A minibinder against an RNA polymerase sigma factor

The binder covered a largely helical surface of an RNA polymerase sigma factor from the Parcubacteria group. One stretch was rich in arginines, set around a phenylalanine. The other offered a histidine, a methionine and glutamates, and ran out into an acidic tail containing a tyrosine.

Target sequence: MAEAGSSSSDFLKLLSKIANGDKSKAEQLVSDYKDFILEEAKRCKAKYQRKYEVWCELSLDDLFAEGVVGLLQAVKDVGYWNKFSDCVRKMIKEKILAAIIREIDFKAFNSRLKEELAAYRKVRARLFRKLRRSPTIAELVKATKLSSDKVEQLEKLHQIAMDYEYE

Starting binder, 80 residues: MYRRARRRLRRLGFSESNIEFIIRALDIYAGYPDALARRLRRWLDTLREDSRAYRNLRRLLRNPDRFREVYFEFLDEAYP

All structures were computed, and each outcome came from comparing predicted interfaces, with nothing measured. Each trial edited the template, meaning the best binder so far.

The first trial made the edit Phe72→Tyr, and the predicted binding outlook was positive. Both rings, on the binder's fifth helix, lay against the target's Phe128 and Arg132. A hydroxyl may suit a ring beside arginine, but it formed no new hydrogen bond, and binder Ile28 and Arg68 lost theirs to target His158 and Arg132. The contacts therefore left the gain unexplained. Tyr72 entered the template.

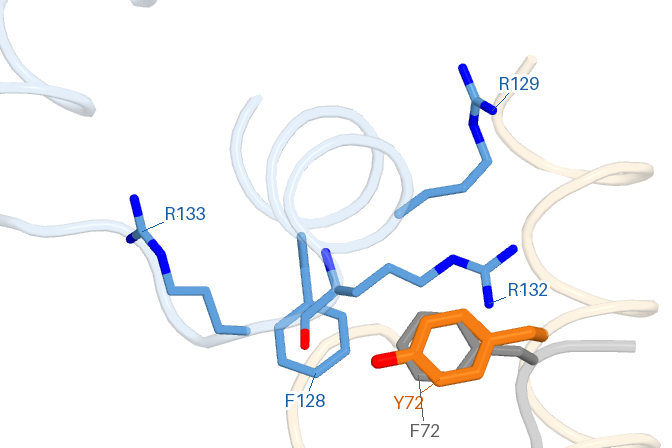
Phe72→Tyr near target Phe128 and Arg132, with the old side chain gray, the new one orange and target residues blue. The close-ups each come from a single predicted structure, whose polar contacts are dashed; only those that persist from model to model count as bonds in the text.

Together, Tyr29→Leu and Tyr72→His made predicted binding much weaker. Binder Tyr29 had touched target Met162, while Tyr72 had rested on Phe128 and Arg132. The variant could not be placed reliably. Smaller side chains may have covered these patches poorly, but neither edit could be blamed individually.

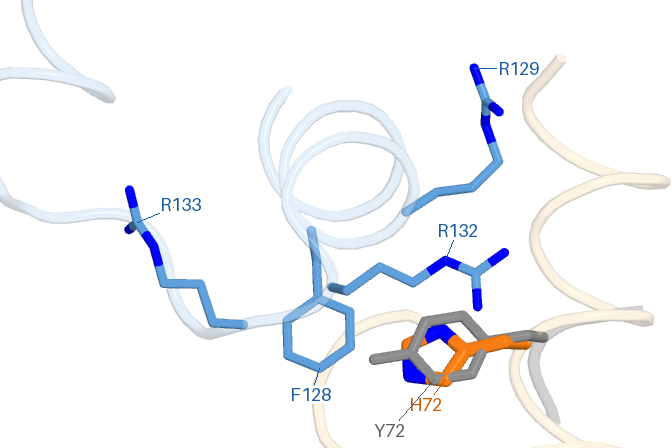
Tyr72→His, overlaid on the template's pose, near target Phe128 and Arg132.

Set against the template, the Leu75→Trp variant was predicted to bind far more weakly. The leucine had fitted against target Phe128 and Arg129, and with tryptophan no dependable complex emerged. The indole was probably too bulky for that space.

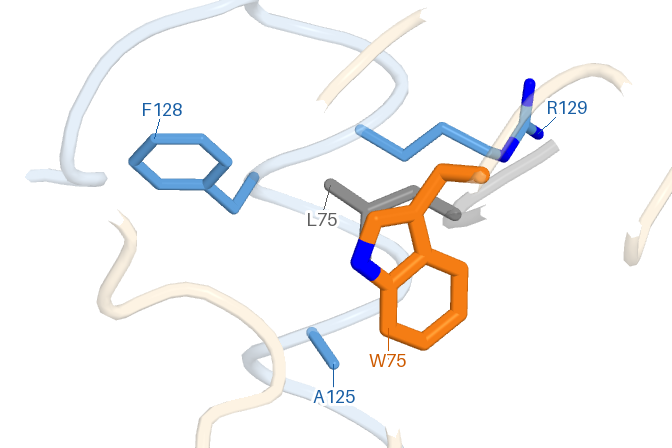
Leu75→Trp, overlaid on the template's pose, near target Ala125, Phe128 and Arg129.

With Tyr32→Met, the binder was expected to hold the target far less avidly. From a binder loop, the tyrosine had hydrogen-bonded to target Arg124 and Glu155 and lain against both, as well as His158 and Met162. Methionine offered neither ring nor hydroxyl, which may explain why the binder's placement became uncertain.

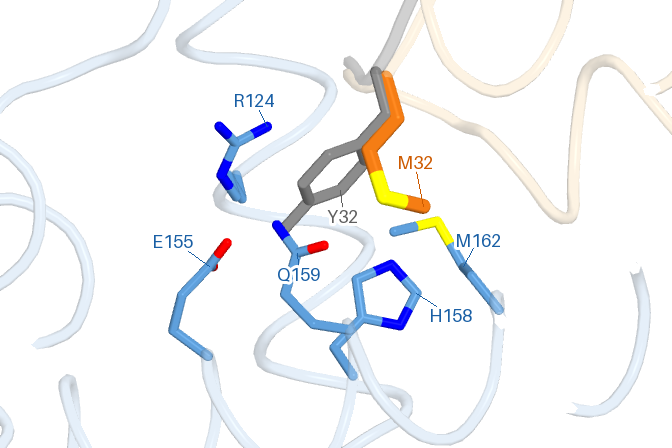
Tyr32→Met, overlaid on the template's pose, near target Arg124, Glu155 and His158.

For Tyr32→Lys with Leu75→Trp, the computed outlook was strongly negative. No convincing arrangement was found. Lysine would have brought positive charge toward target Arg124, but the tryptophan had been damaging alone, so the lysine's share was unknown.

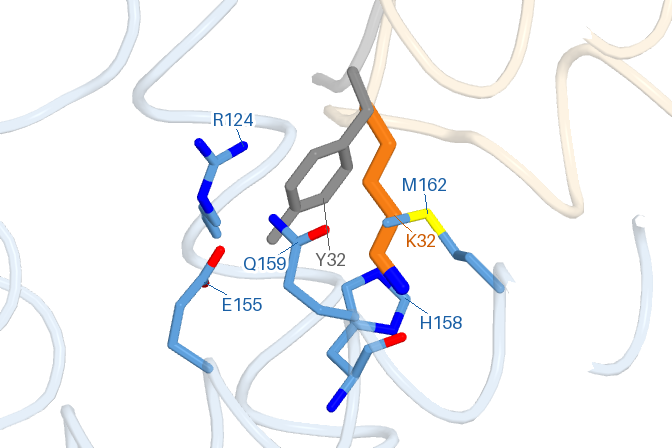
Tyr32→Lys, overlaid on the template's pose, near target Arg124 and Glu155.

Ile28→Phe made modelled binding stronger. In the template, this isoleucine on the binder's second helix had touched only target Glu165. Phenylalanine instead reached His158, Ala161, Met162 and Tyr166, with backbone hydrogen bonds to Arg121 and His158. The broad ring apparently filled a partly nonpolar patch that isoleucine had left open, and it was carried forward.

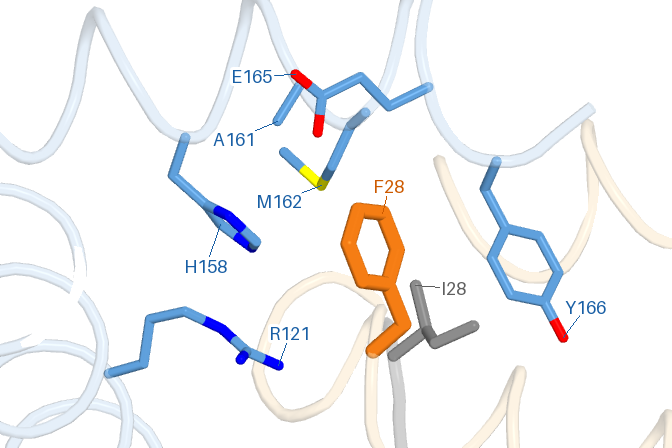
Ile28→Phe among target His158, Ala161, Met162 and Tyr166.

Compared with this template, the variant carrying Phe28→Val and Tyr32→Asn was predicted to bind much more weakly. Both rings had leaned on target His158 and Met162, and without them the binder found no settled position. The short replacements probably could not reach that surface, though their effects were not separated.

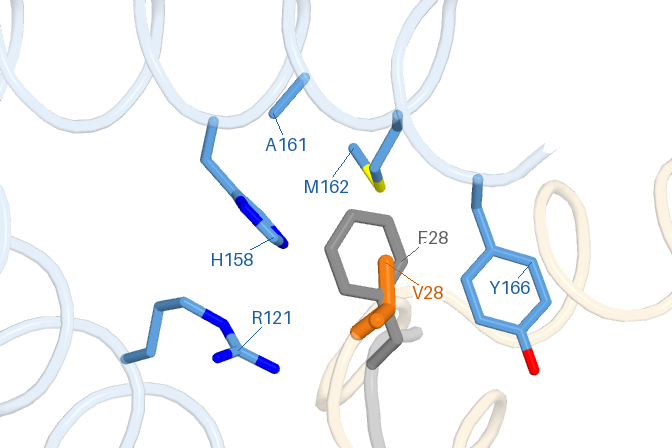
Phe28→Val, overlaid on the template's pose, near target His158, Met162 and Tyr166.

With Tyr32→Gln, much less avid binding was expected. The tyrosine's hydrogen bonds to target Arg124 and Glu155 gave way to an ill-defined complex. Glutamine can also donate and accept hydrogen bonds, so polarity alone seemed insufficient without the ring's reach and flat face.

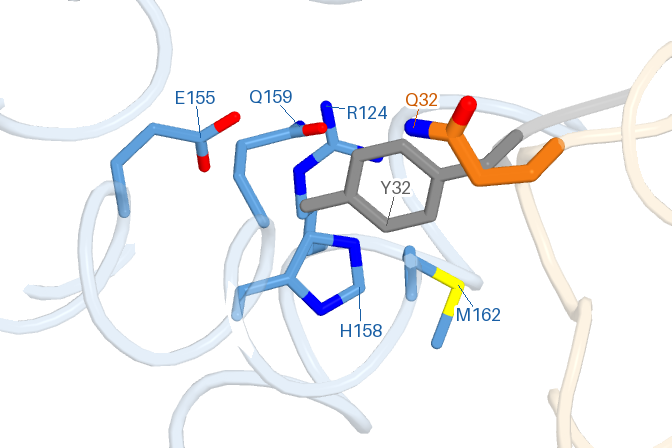
Tyr32→Gln near target Arg124, Glu155, His158 and Met162.

The predicted outlook for Asp45→Glu was neutral. Neither acid, on the binder's third helix, made lasting contact with the target, and the charge was unchanged. The template stood.

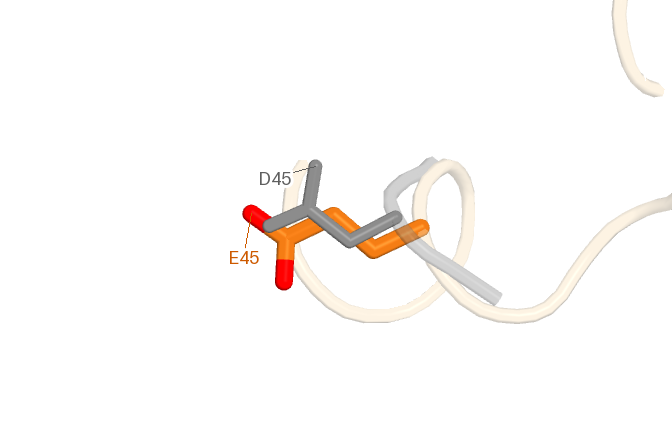
Asp45→Glu, with no target residue close enough to draw.

Arg62→Ser made computed binding little different. This position on the binder's fourth helix engaged the target with neither side chain, which probably explained why losing a charge mattered so little. The edit was not kept.

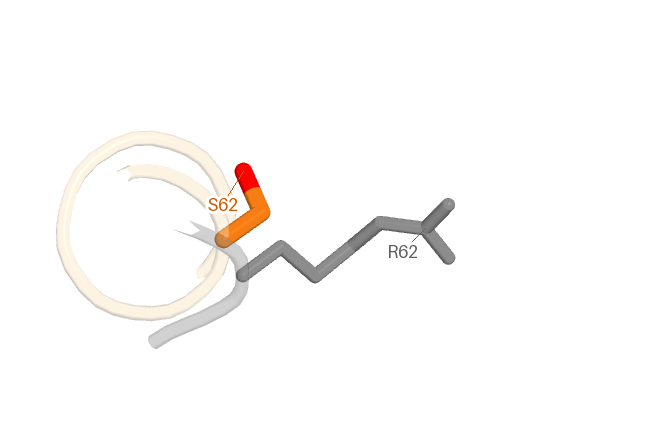
Arg62→Ser, with no target residue within drawing range.

Relative to the template, the variant with Tyr32→Asp and Tyr79→Leu was predicted to bind far more weakly. Binder Tyr79 had lain along target Lys122, Ala125 and Arg126, with a backbone hydrogen bond to Arg129. Leucine may have covered less of that helix, and aspartate at position 32 may have repelled target Glu155. With both changed and no trustworthy structure, the cause remained open.

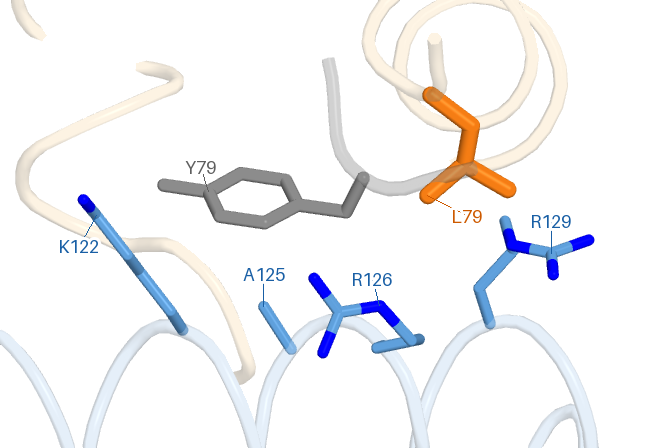
Tyr79→Leu, overlaid on the template's pose, near target Lys122, Ala125 and Arg126.

With Tyr32→Phe and Leu75→Phe, the binder was expected to bind far less avidly. Its position on the target was unresolved. One edit removed the hydroxyl suited to target Arg124 and Glu155, while the other added bulk beside Phe128 and Arg129, where tryptophan had fared badly. Either could have been responsible.

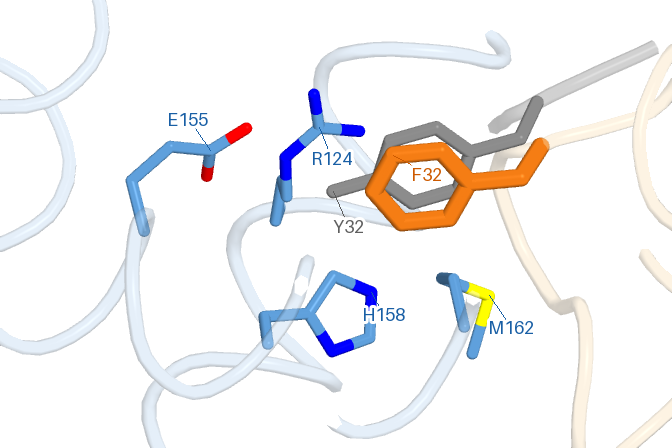
Tyr32→Phe near target Arg124, Glu155, His158 and Met162.

For Tyr29→His with Asp45→Glu, the modelled outlook was positive. Binder Tyr29 had touched target Met162 and Tyr166, whereas histidine kept only Met162. Nearby, binder Phe28 gained packing against target Arg121 and Glu167, and binder Ala35 met target Met162. Glu45 still formed no lasting contact and had been neutral alone, so histidine was the likelier cause, perhaps because its smaller ring let its neighbors settle closer. Both edits joined the template.

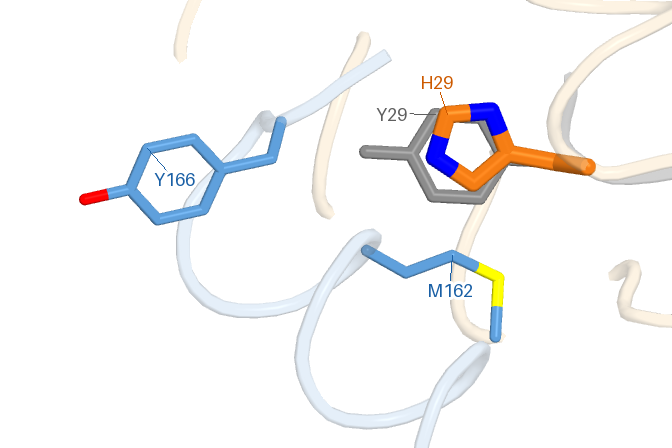
Tyr29→His beside target Met162 and Tyr166.

Gly31→Leu made predicted binding much weaker. This glycine in the binder's loop had formed a backbone hydrogen bond to target Arg124, and the leucine variant had no reliable placement. A side chain here may have crowded the target helix or distorted the turn that presented binder Tyr32.

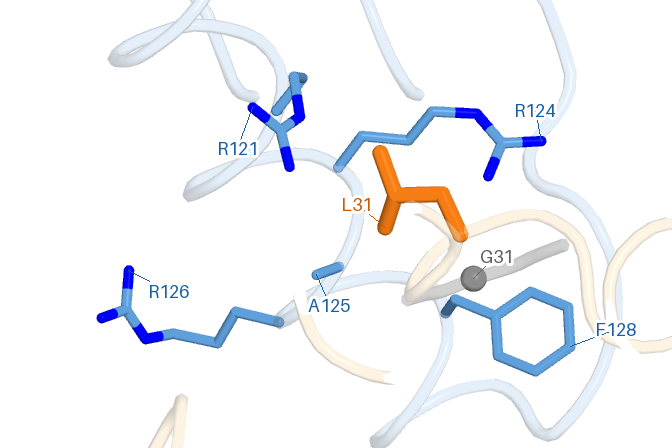
Gly31→Leu, overlaid on the template's pose, near target Arg121, Arg124 and Ala125.

The Arg66→Glu variant and the template were predicted to bind about equally. Although on the binder's fifth helix, neither residue held steady contact with the target. The charge reversal seemed to go unfelt and was not retained.

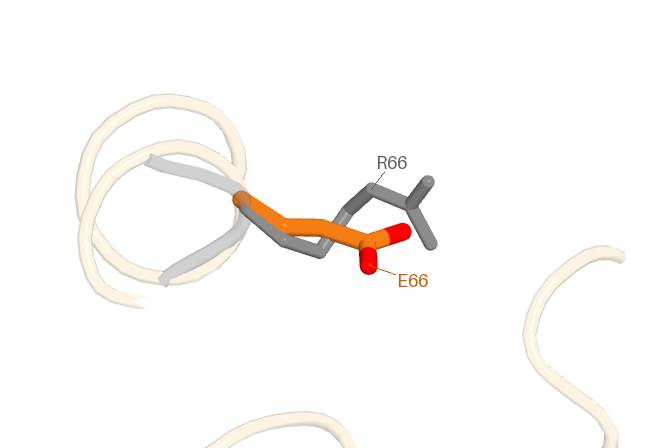
Arg66→Glu, with no target residue near enough to show.

With Asn63→Asp, the binder was expected to bind much as before. This loop position lay outside the interface in both forms, leaving the added charge without a steady partner on the target. The template was unchanged.

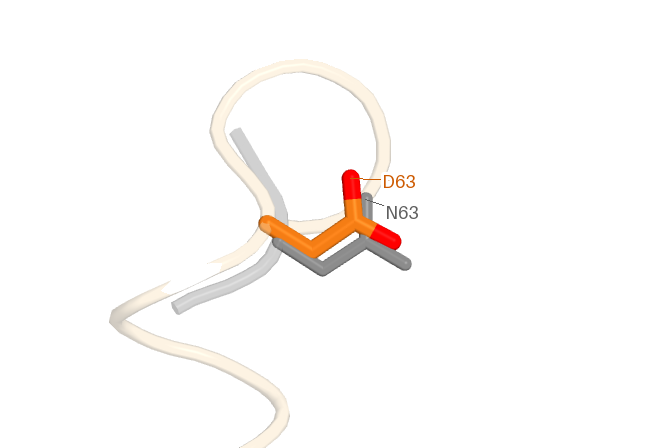
Asn63→Asp, with no target residue close enough to appear.

For Asn63→Asp and Arg66→Glu together, the computed outlook was neutral. Neither position engaged the target before or after. Elsewhere, binder Phe28 traded target Glu167 for Glu165, and binder Arg39 gave up its packing and salt bridge with Glu165 to lie against Tyr166. These shifts brought no evident benefit, and neither edit was adopted.

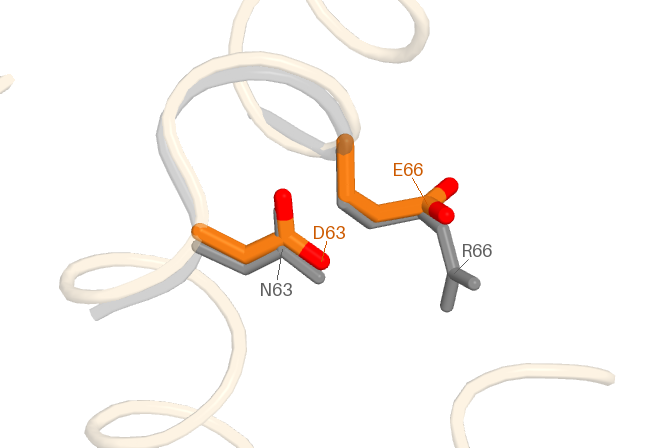
Asn63→Asp and Arg66→Glu, with no target residue within drawing range.

The best design carried Ile28→Phe, Tyr29→His, Asp45→Glu and Phe72→Tyr. It was predicted to bind far better than the starting binder, and its interface was modelled with confidence.

Final sequence: MYRRARRRLRRLGFSESNIEFIIRALDFHAGYPDALARRLRRWLETLREDSRAYRNLRRLLRNPDRFREVYYEFLDEAYP

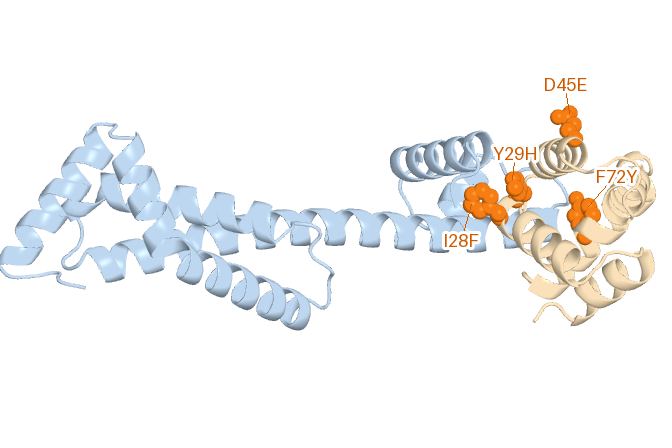
The final complex, with the target pale blue, the binder pale orange and side chains that differ from the start as orange spheres.

The predictions favored aromatic side chains over the target's His158 and Met162. Binder position 28 did better with phenylalanine than isoleucine, and position 29 appeared to suit the compact ring of histidine. Position 32 called for tyrosine, which combined packing with hydrogen bonds to target Arg124 and Glu155. Around target Phe128, the preferred binder residues were tyrosine at 72 and leucine at 75. Binder Tyr79 covered target Lys122 and Ala125, while salt bridges joined binder Asp76 to target Arg129 and binder Arg39 and Arg42 to target Glu165, though none of these was tested alone.

The edits to avoid, by the same predictions, were replacing binder Tyr32, putting a bulky residue in place of Gly31, and enlarging Leu75 to tryptophan. Changes of charge away from the interface made little difference.